Scientist: The target is a bacterial helix-turn-helix domain protein, and the binder is a 73-residue minibinder.

Target: MLQHLGQTIRTLRKHKHITLNEFAAKLNVSPGYLSNLETAKTDTITLDLLQKLQEELNLFPALTQETDSQHHELHFRLQRLCQVLQQVHDTAPELANFFIAHVEKGLEIYSSS

Starting binder: DDDLIVEIEVKGDEPTITLRAKEADEESVEKLFRRLFRETRSNPSLSEKIRKKLIKKLRFLKKFAEELVKLSQ

Modelled complex:
């Protein structure tokens, strides 16, 4: 299972021209451990190290795409809300201002907690 | 022979998770994480704050494990 992971880590690291020692320091692990991971001589890894590897090398683009999907969904909802509030402001400005003021008040309360 | 093990340690507010993986398939990953989610949700020793953090970390780790199985195929 970790054999193919180790091969992928080594390949991507070398493409970025990062030495074993430099990358081990960036990951906060020993060079010996990173060497064992890249050559599949260890069968253990922490979630923290997996996350650092994903950040540095984008090992699994599908994981990035899922995070991006949640971010895109939020972005879409905010964009639509903006459009609707602008339309409401064009015909009923006091109602749009009422909604905006309630959001601002809620954020103020959250920040004061 | 346990080829897929997740170790969980809680110190303070931060759960630490270690994956030990020699050989696994999709079914073994699914069975393991179903058990881990059930145990985490029902563990009375965990604060709600730590339980939520752990569930989030386990979801992310399950996705890594699924990708590792695909990579091995």
């Amino acid at each position: 299972m970790l054999q193919h992971l180790g091969q992928t880590i080594r390949t991507l690291r070398k493409h970025k021209h990062i030495t074993l020692n430099e990358f081990a320091a960036k990951l906060n692990v020993s060079p010996g451990y990173l060497s064992n991971l890249e050559t599949a001589k260890t069968d253990t890894i922490t979630l923290d190290l997996l996350q650092k590897l994903q950040e540095e090398l984008n090992l699994f683009p599908a994981l990035t795409q899922e995070t991006d999907s949640q971010h895109h969904e939020l972005h879409f909802r905010l964009q639509r809300l903006c459009q609707v509030l602008q339309q409401v402001h064009d015909t009923a400005p006091e109602l749009a201002n009422f909604f905006i003021a309630h959001v601002e008040k809620g954020l103020e309360i959250y920040s004061s907690s | 022979d346990d080829d897929l093990i997740v170790e969980i340690e809680v110190k303070g507010d931060e759960p630490t998770i270690t994956l030990r993986a020699k050989e696994a398939d999709e079914e073994s990953v699914e069975k393991l994480f179903r058990r881990l989610f059930r145990e985490t949700r029902s563990n009375p020793s965990l604060s709600e704050k730590i339980r939520k953090k752990l569930i989030k970390k386990l979801r992310f780790l399950k996705k890594f494990a699924e990708e590792l199985v695909k990579l091995s195929q």

What is the site like?

Colleague: The target offers a short strand, T44 to T46, beside a largely hydrophobic patch that includes M1, L5, L47, L50, F60 and L63. The binder's second strand pairs with that edge, and its second helix covers the patch. All structures and binding effects here are model predictions, not laboratory measurements.

Scientist: What does L19W/F60S/F64V/S72Y do to the binder?

Colleague: The predicted effect is strongly negative, and no reliable pose emerges. Binder F64 originally touches target L47, L50, Q51, Q54, F60 and L63, a span valine probably cannot cover. Tryptophan may also crowd the strand at target I45, but the substitutions cannot be judged separately.

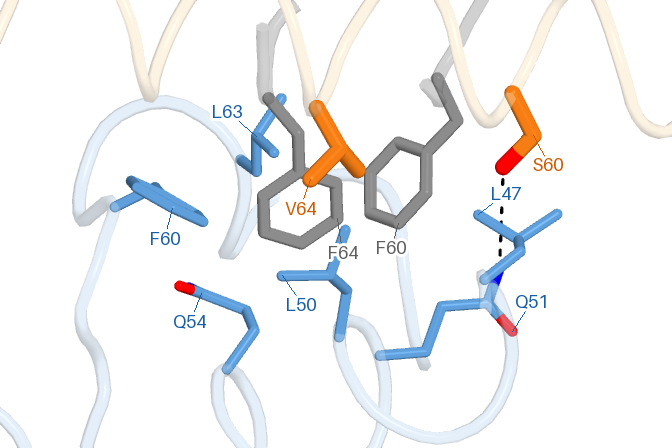
F64V and F60S near target L47, L50, Q51, Q54, F60 and L63, with old side chains gray, new ones orange and target residues blue. These views use one predicted model apiece and draw its polar contacts as dashes; a bond that most other predictions lack is treated as absent in the text.

Scientist: And A21V/E23K/L71M?

Colleague: That is computed to be favorable, and becomes the incumbent. On the helix, M71 keeps leucine's contacts with target H4 and F60 and adds L5 and T8, plausibly because methionine is longer and more flexible. On the strand, V21 reaches target L2 as well as M1. Binder K23 only grazes target M1, as glutamate does, while binder L68 loses it.

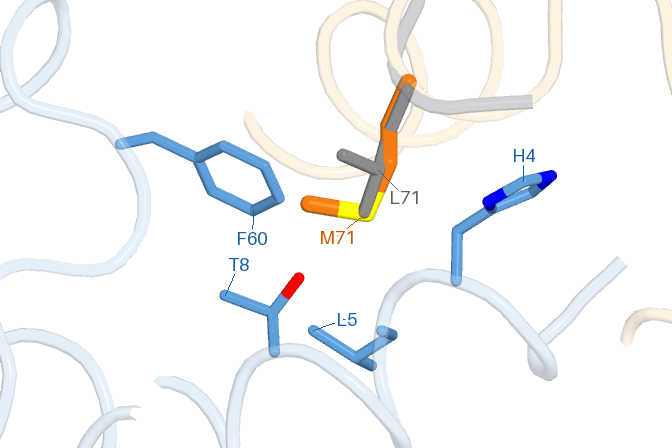
L71M with target H4, L5, T8 and F60.

Scientist: How about L19Q/F60A/E67K?

Colleague: It is computed to be highly unfavorable, leaving the binder's placement uncertain. Glutamine puts a polar group where leucine meets target I45, and alanine removes a ring lying against target L47 and Q51. Lysine reverses the charge beside target F60 and L63. Lost hydrophobic packing is a plausible cause.

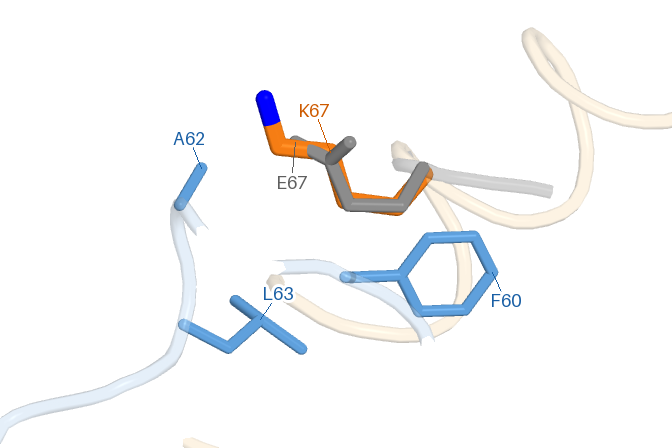
E67K in an overlay with target F60, A62 and L63.

Scientist: What happens with A24V/K57R/K63Y/F64W?

Colleague: A large negative effect is predicted, with no dependable pose. Tryptophan may be too bulky for the space binder F64 occupies among target L50, Q54, F60 and L63. However, the side chains at binder 57 and 63, which touch target L47 and L63 respectively, also grow.

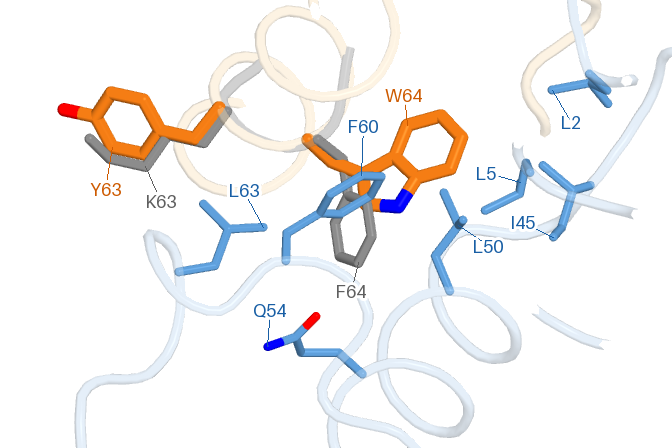
F64W and K63Y in an overlay with target L50, Q54, F60, L63 and neighbors.

Scientist: What about I17L/S45R/K63R?

Colleague: The predicted effect is positive, so these substitutions carry forward. Binder L17 preserves isoleucine's backbone hydrogen bond and packing with target L47. Binder R63 still touches target L63 and adds a salt bridge to target E66, while binder F64 regains target L47 and Q51. Either gain could help. Binder position 45 has no persistent contact before or after.

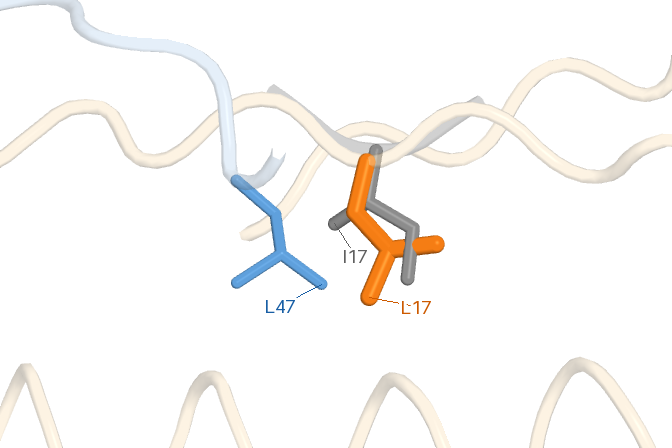
I17L beside target L47, with the designs superimposed.

Scientist: And the round with V21A/K23E/E67F?

Colleague: It is computed to be unfavorable. Binder A21 keeps the backbone bond to target D43 but loses valine's packing on M1 and L2, and E23 no longer grazes M1. Binder F67 touches target L59 and F60 instead of F60 and L63. The salt bridge from binder R63 goes, and binder L68 and M71 lose target F60, perhaps displaced by the new ring.

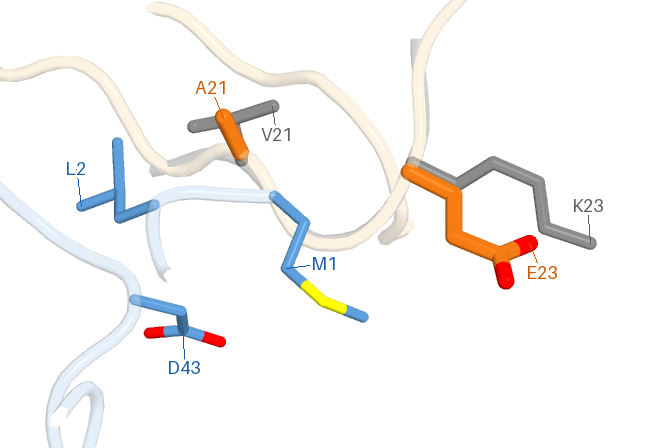
V21A and K23E near target M1, L2 and D43.

Scientist: How does L17F/K57R/F60I/L61S fare?

Colleague: The predicted effect is sharply negative, and the complex is poorly defined. In the incumbent, all these binder residues surround target L47, with K57 presumably using its hydrocarbon stem. Reshaping them together, including a small polar serine at 61, probably spoils that enclosure.

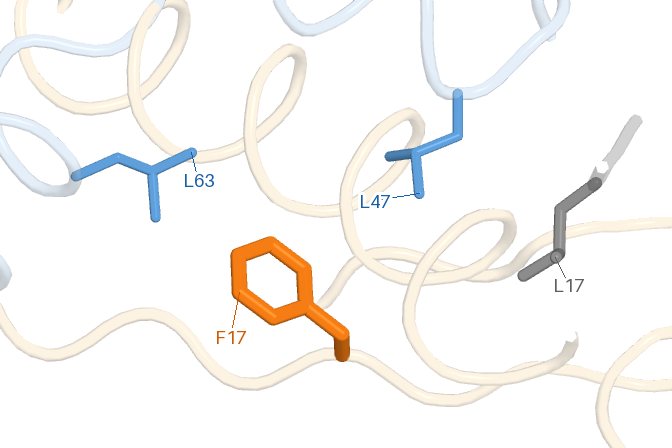
L17F in an overlay with target L47 and L63.

Scientist: What comes of L17I/L19Y/E67P?

Colleague: This is computed to be very unfavorable, with no trustworthy pose. Isoleucine at 17 pairs with target L47 in earlier designs, so suspicion falls on the others. Tyrosine may crowd the strand at target I45, and proline, lacking an amide hydrogen, may distort the helix over target F60 and L63.

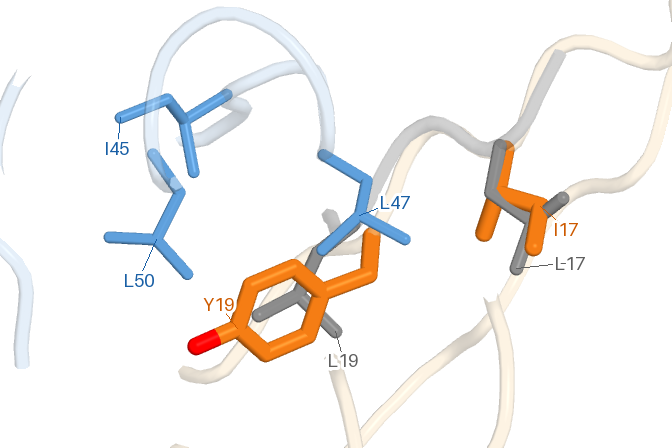
L19Y and L17I near target I45, L47 and L50.

Scientist: And L19A/K23L/K57R/F60G?

Colleague: Its predicted effect is heavily negative, and the binder sits differently. The strand shifts register, with binder A19 bonding to the backbone of target L47 instead of I45. Binder L23 meets target L5 and L50, while R57 and G60 leave target L47 to hydrogen bond with Q51 and Q54, respectively. These new contacts apparently cannot replace the earlier fit.

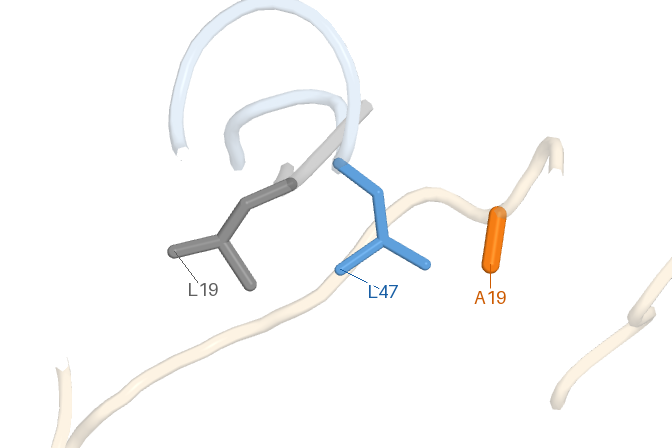
L19A beside target L47, with the designs superimposed.

Scientist: What does R34S/F64I/E67W give?

Colleague: A negative predicted effect. Binder I64 retains only target L50 and F60 from phenylalanine's broad footprint. Binder W67 trades target L63 for L5, while binder L68 loses target F60 and M71 loses both L5 and F60. Tryptophan may be taking its neighbors' space. Binder position 34 stays out of steady contact.

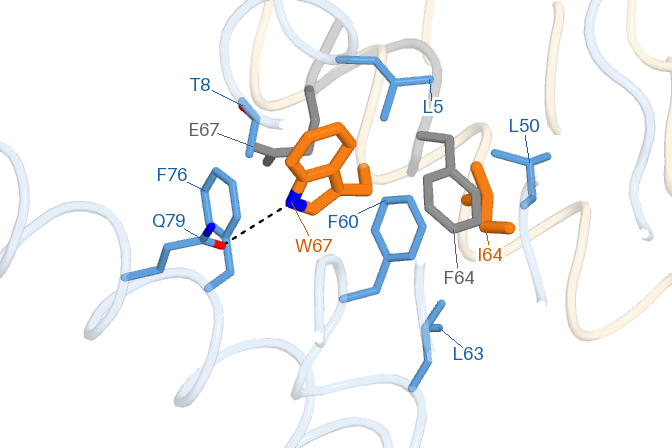
F64I and E67W with target L5, T8, L50, F60, L63 and neighbors.

Scientist: How about V21F/R34S/E67W/M71K?

Colleague: The set is computed to be strongly unfavorable. Binder F21 makes backbone bonds to target M1 and D43 but loses valine's packing. Binder K71 holds only target H4, giving up L5, T8 and F60, which probably suit an uncharged side chain better. W67 keeps glutamate's partners. Binder F60 and F64 gain target L50 and L5, respectively, but L61 and F64 lose target L47.

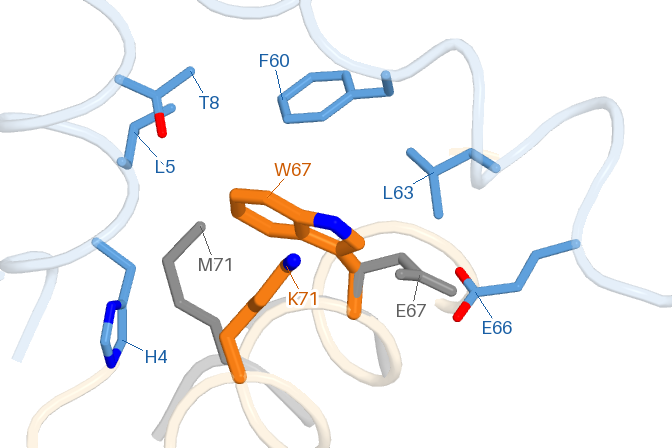
E67W and M71K in an overlay with target H4, L5, T8, F60, L63 and E66.

Scientist: And K23L/F64I/S72I?

Colleague: The predicted effect is large and negative, and no convincing pose appears. Isoleucine again replaces the central ring at binder 64, and at 72 it removes the hydroxyl that can bond to the backbone of target M1. F64I retains a pose in its earlier round, so the accompanying substitutions probably matter too.

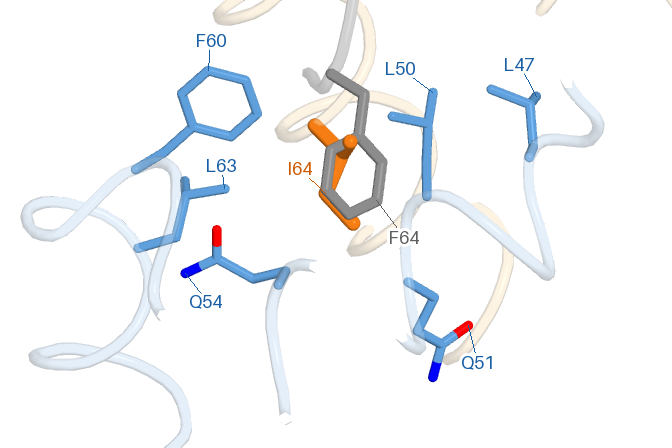
F64I among target L47, L50, Q51, Q54, F60 and L63.

Scientist: What about V21T/R41F/M71N?

Colleague: That round is computed to be unfavorable. Binder T21 keeps valine's contacts, but the short, polar N71 touches only target H4. Binder F60 loses target L47, and S72 loses its bond to target M1. Binder F41 picks up target F76 and Q79, outside the main site, which apparently does not compensate.

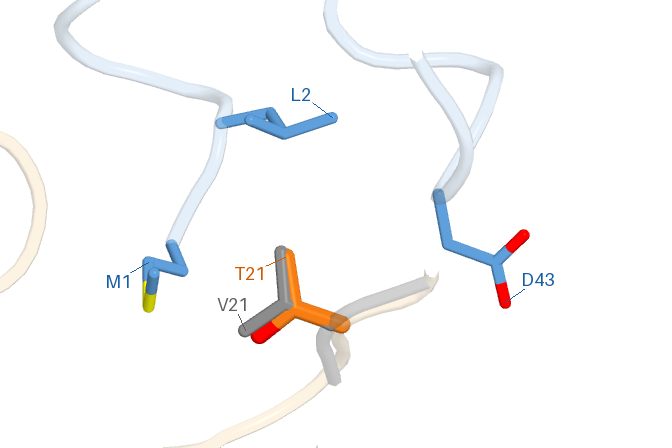
V21T in an overlay with target M1, L2 and D43.

Scientist: What does R20I/V21A/L54I/E66R do?

Colleague: Its predicted effect is positive, making it the incumbent. Binder I20 gives up arginine's salt bridge to target D43 and only brushes D43 and T44. Binder A21 loses target L2 but keeps M1 and the backbone bond to D43, and binder A24 now rests against M1. Binder 54 and 66 have no stable target contact either way. The contacts don't readily explain the gain, though valine at 21 evidently isn't required.

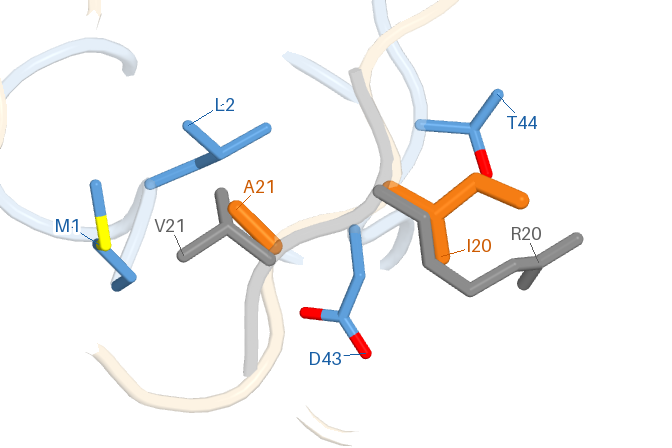
V21A and R20I near target M1, L2, D43 and T44.

Scientist: And L19V/K22R/L61H/E67V?

Colleague: A markedly unfavorable result is computed, with the pose unresolved. Valine shortens the side chain against target I45, and histidine brings polarity against target L47. Either could loosen the packing. Binder 22, beside target M1 and D43, and binder 67, over target F60 and L63, change too, so the cause stays open.

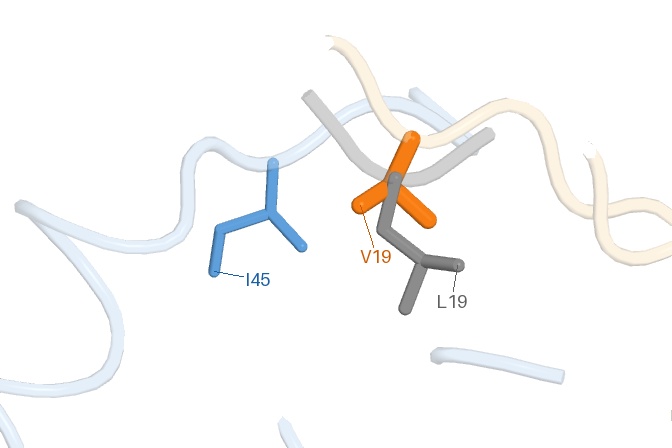
L19V in an overlay with target I45.

Scientist: How does A24L/K57L/F64L turn out?

Colleague: The predicted effect is strongly negative, without a credible pose. Leucine at binder 64 is hydrophobic but lacks the broad, flat ring spanning the patch. It may also be too large at 24, against target M1, and the wrong shape at 57, against target L47.

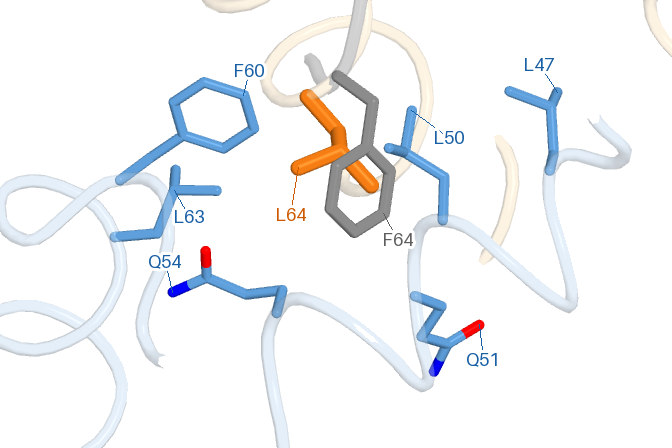
F64L among target L47, L50, Q51, Q54, F60 and L63.

Scientist: Which design is best overall?

Colleague: The one carrying I17L/R20I/E23K/S45R/L54I/K63R/E66R/L71M, with position 21 back to alanine. It is computed to be far more favorable than the start, with a confidently predicted interface.

Final binder: DDDLIVEIEVKGDEPTLTLIAKKADEESVEKLFRRLFRETRSNPRLSEKIRKKIIKKLRFLKRFARELVKMSQ

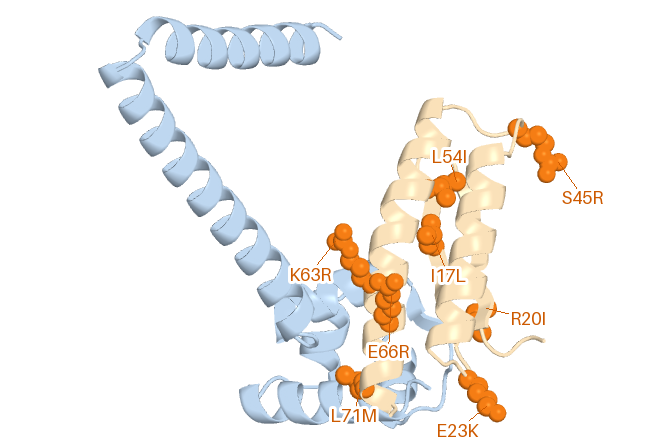
The final complex, with the target pale blue, the binder pale orange and side chains that differ from the start as orange spheres.

Scientist: So what does this target want?

Colleague: The predictions favor backbone pairing from binder 17, 19, 21 and 22 to target L47, I45, D43 and M1, respectively. They favor leucine at binder 19, leucine or isoleucine at 17, and alanine or valine at 21.

On the binder's helix, they favor phenylalanine at 64 across the patch, with K57, F60 and L61 around target L47. Binder L68 and M71 give hydrophobic cover to target L5 and F60, and S72 bonds to the backbone of target M1. The salt bridges to target D43 and E66 seem dispensable.

Every round replacing binder L19, K57, F60, L61, F64 or E67 is computed to be unfavorable, as is every round putting a polar residue at 71. Substitutions always come in groups, so these are patterns rather than isolated effects. Still, the predictions favor keeping that core, avoiding aromatics or proline at binder 67, and not assuming that a bigger or greasier side chain fits better.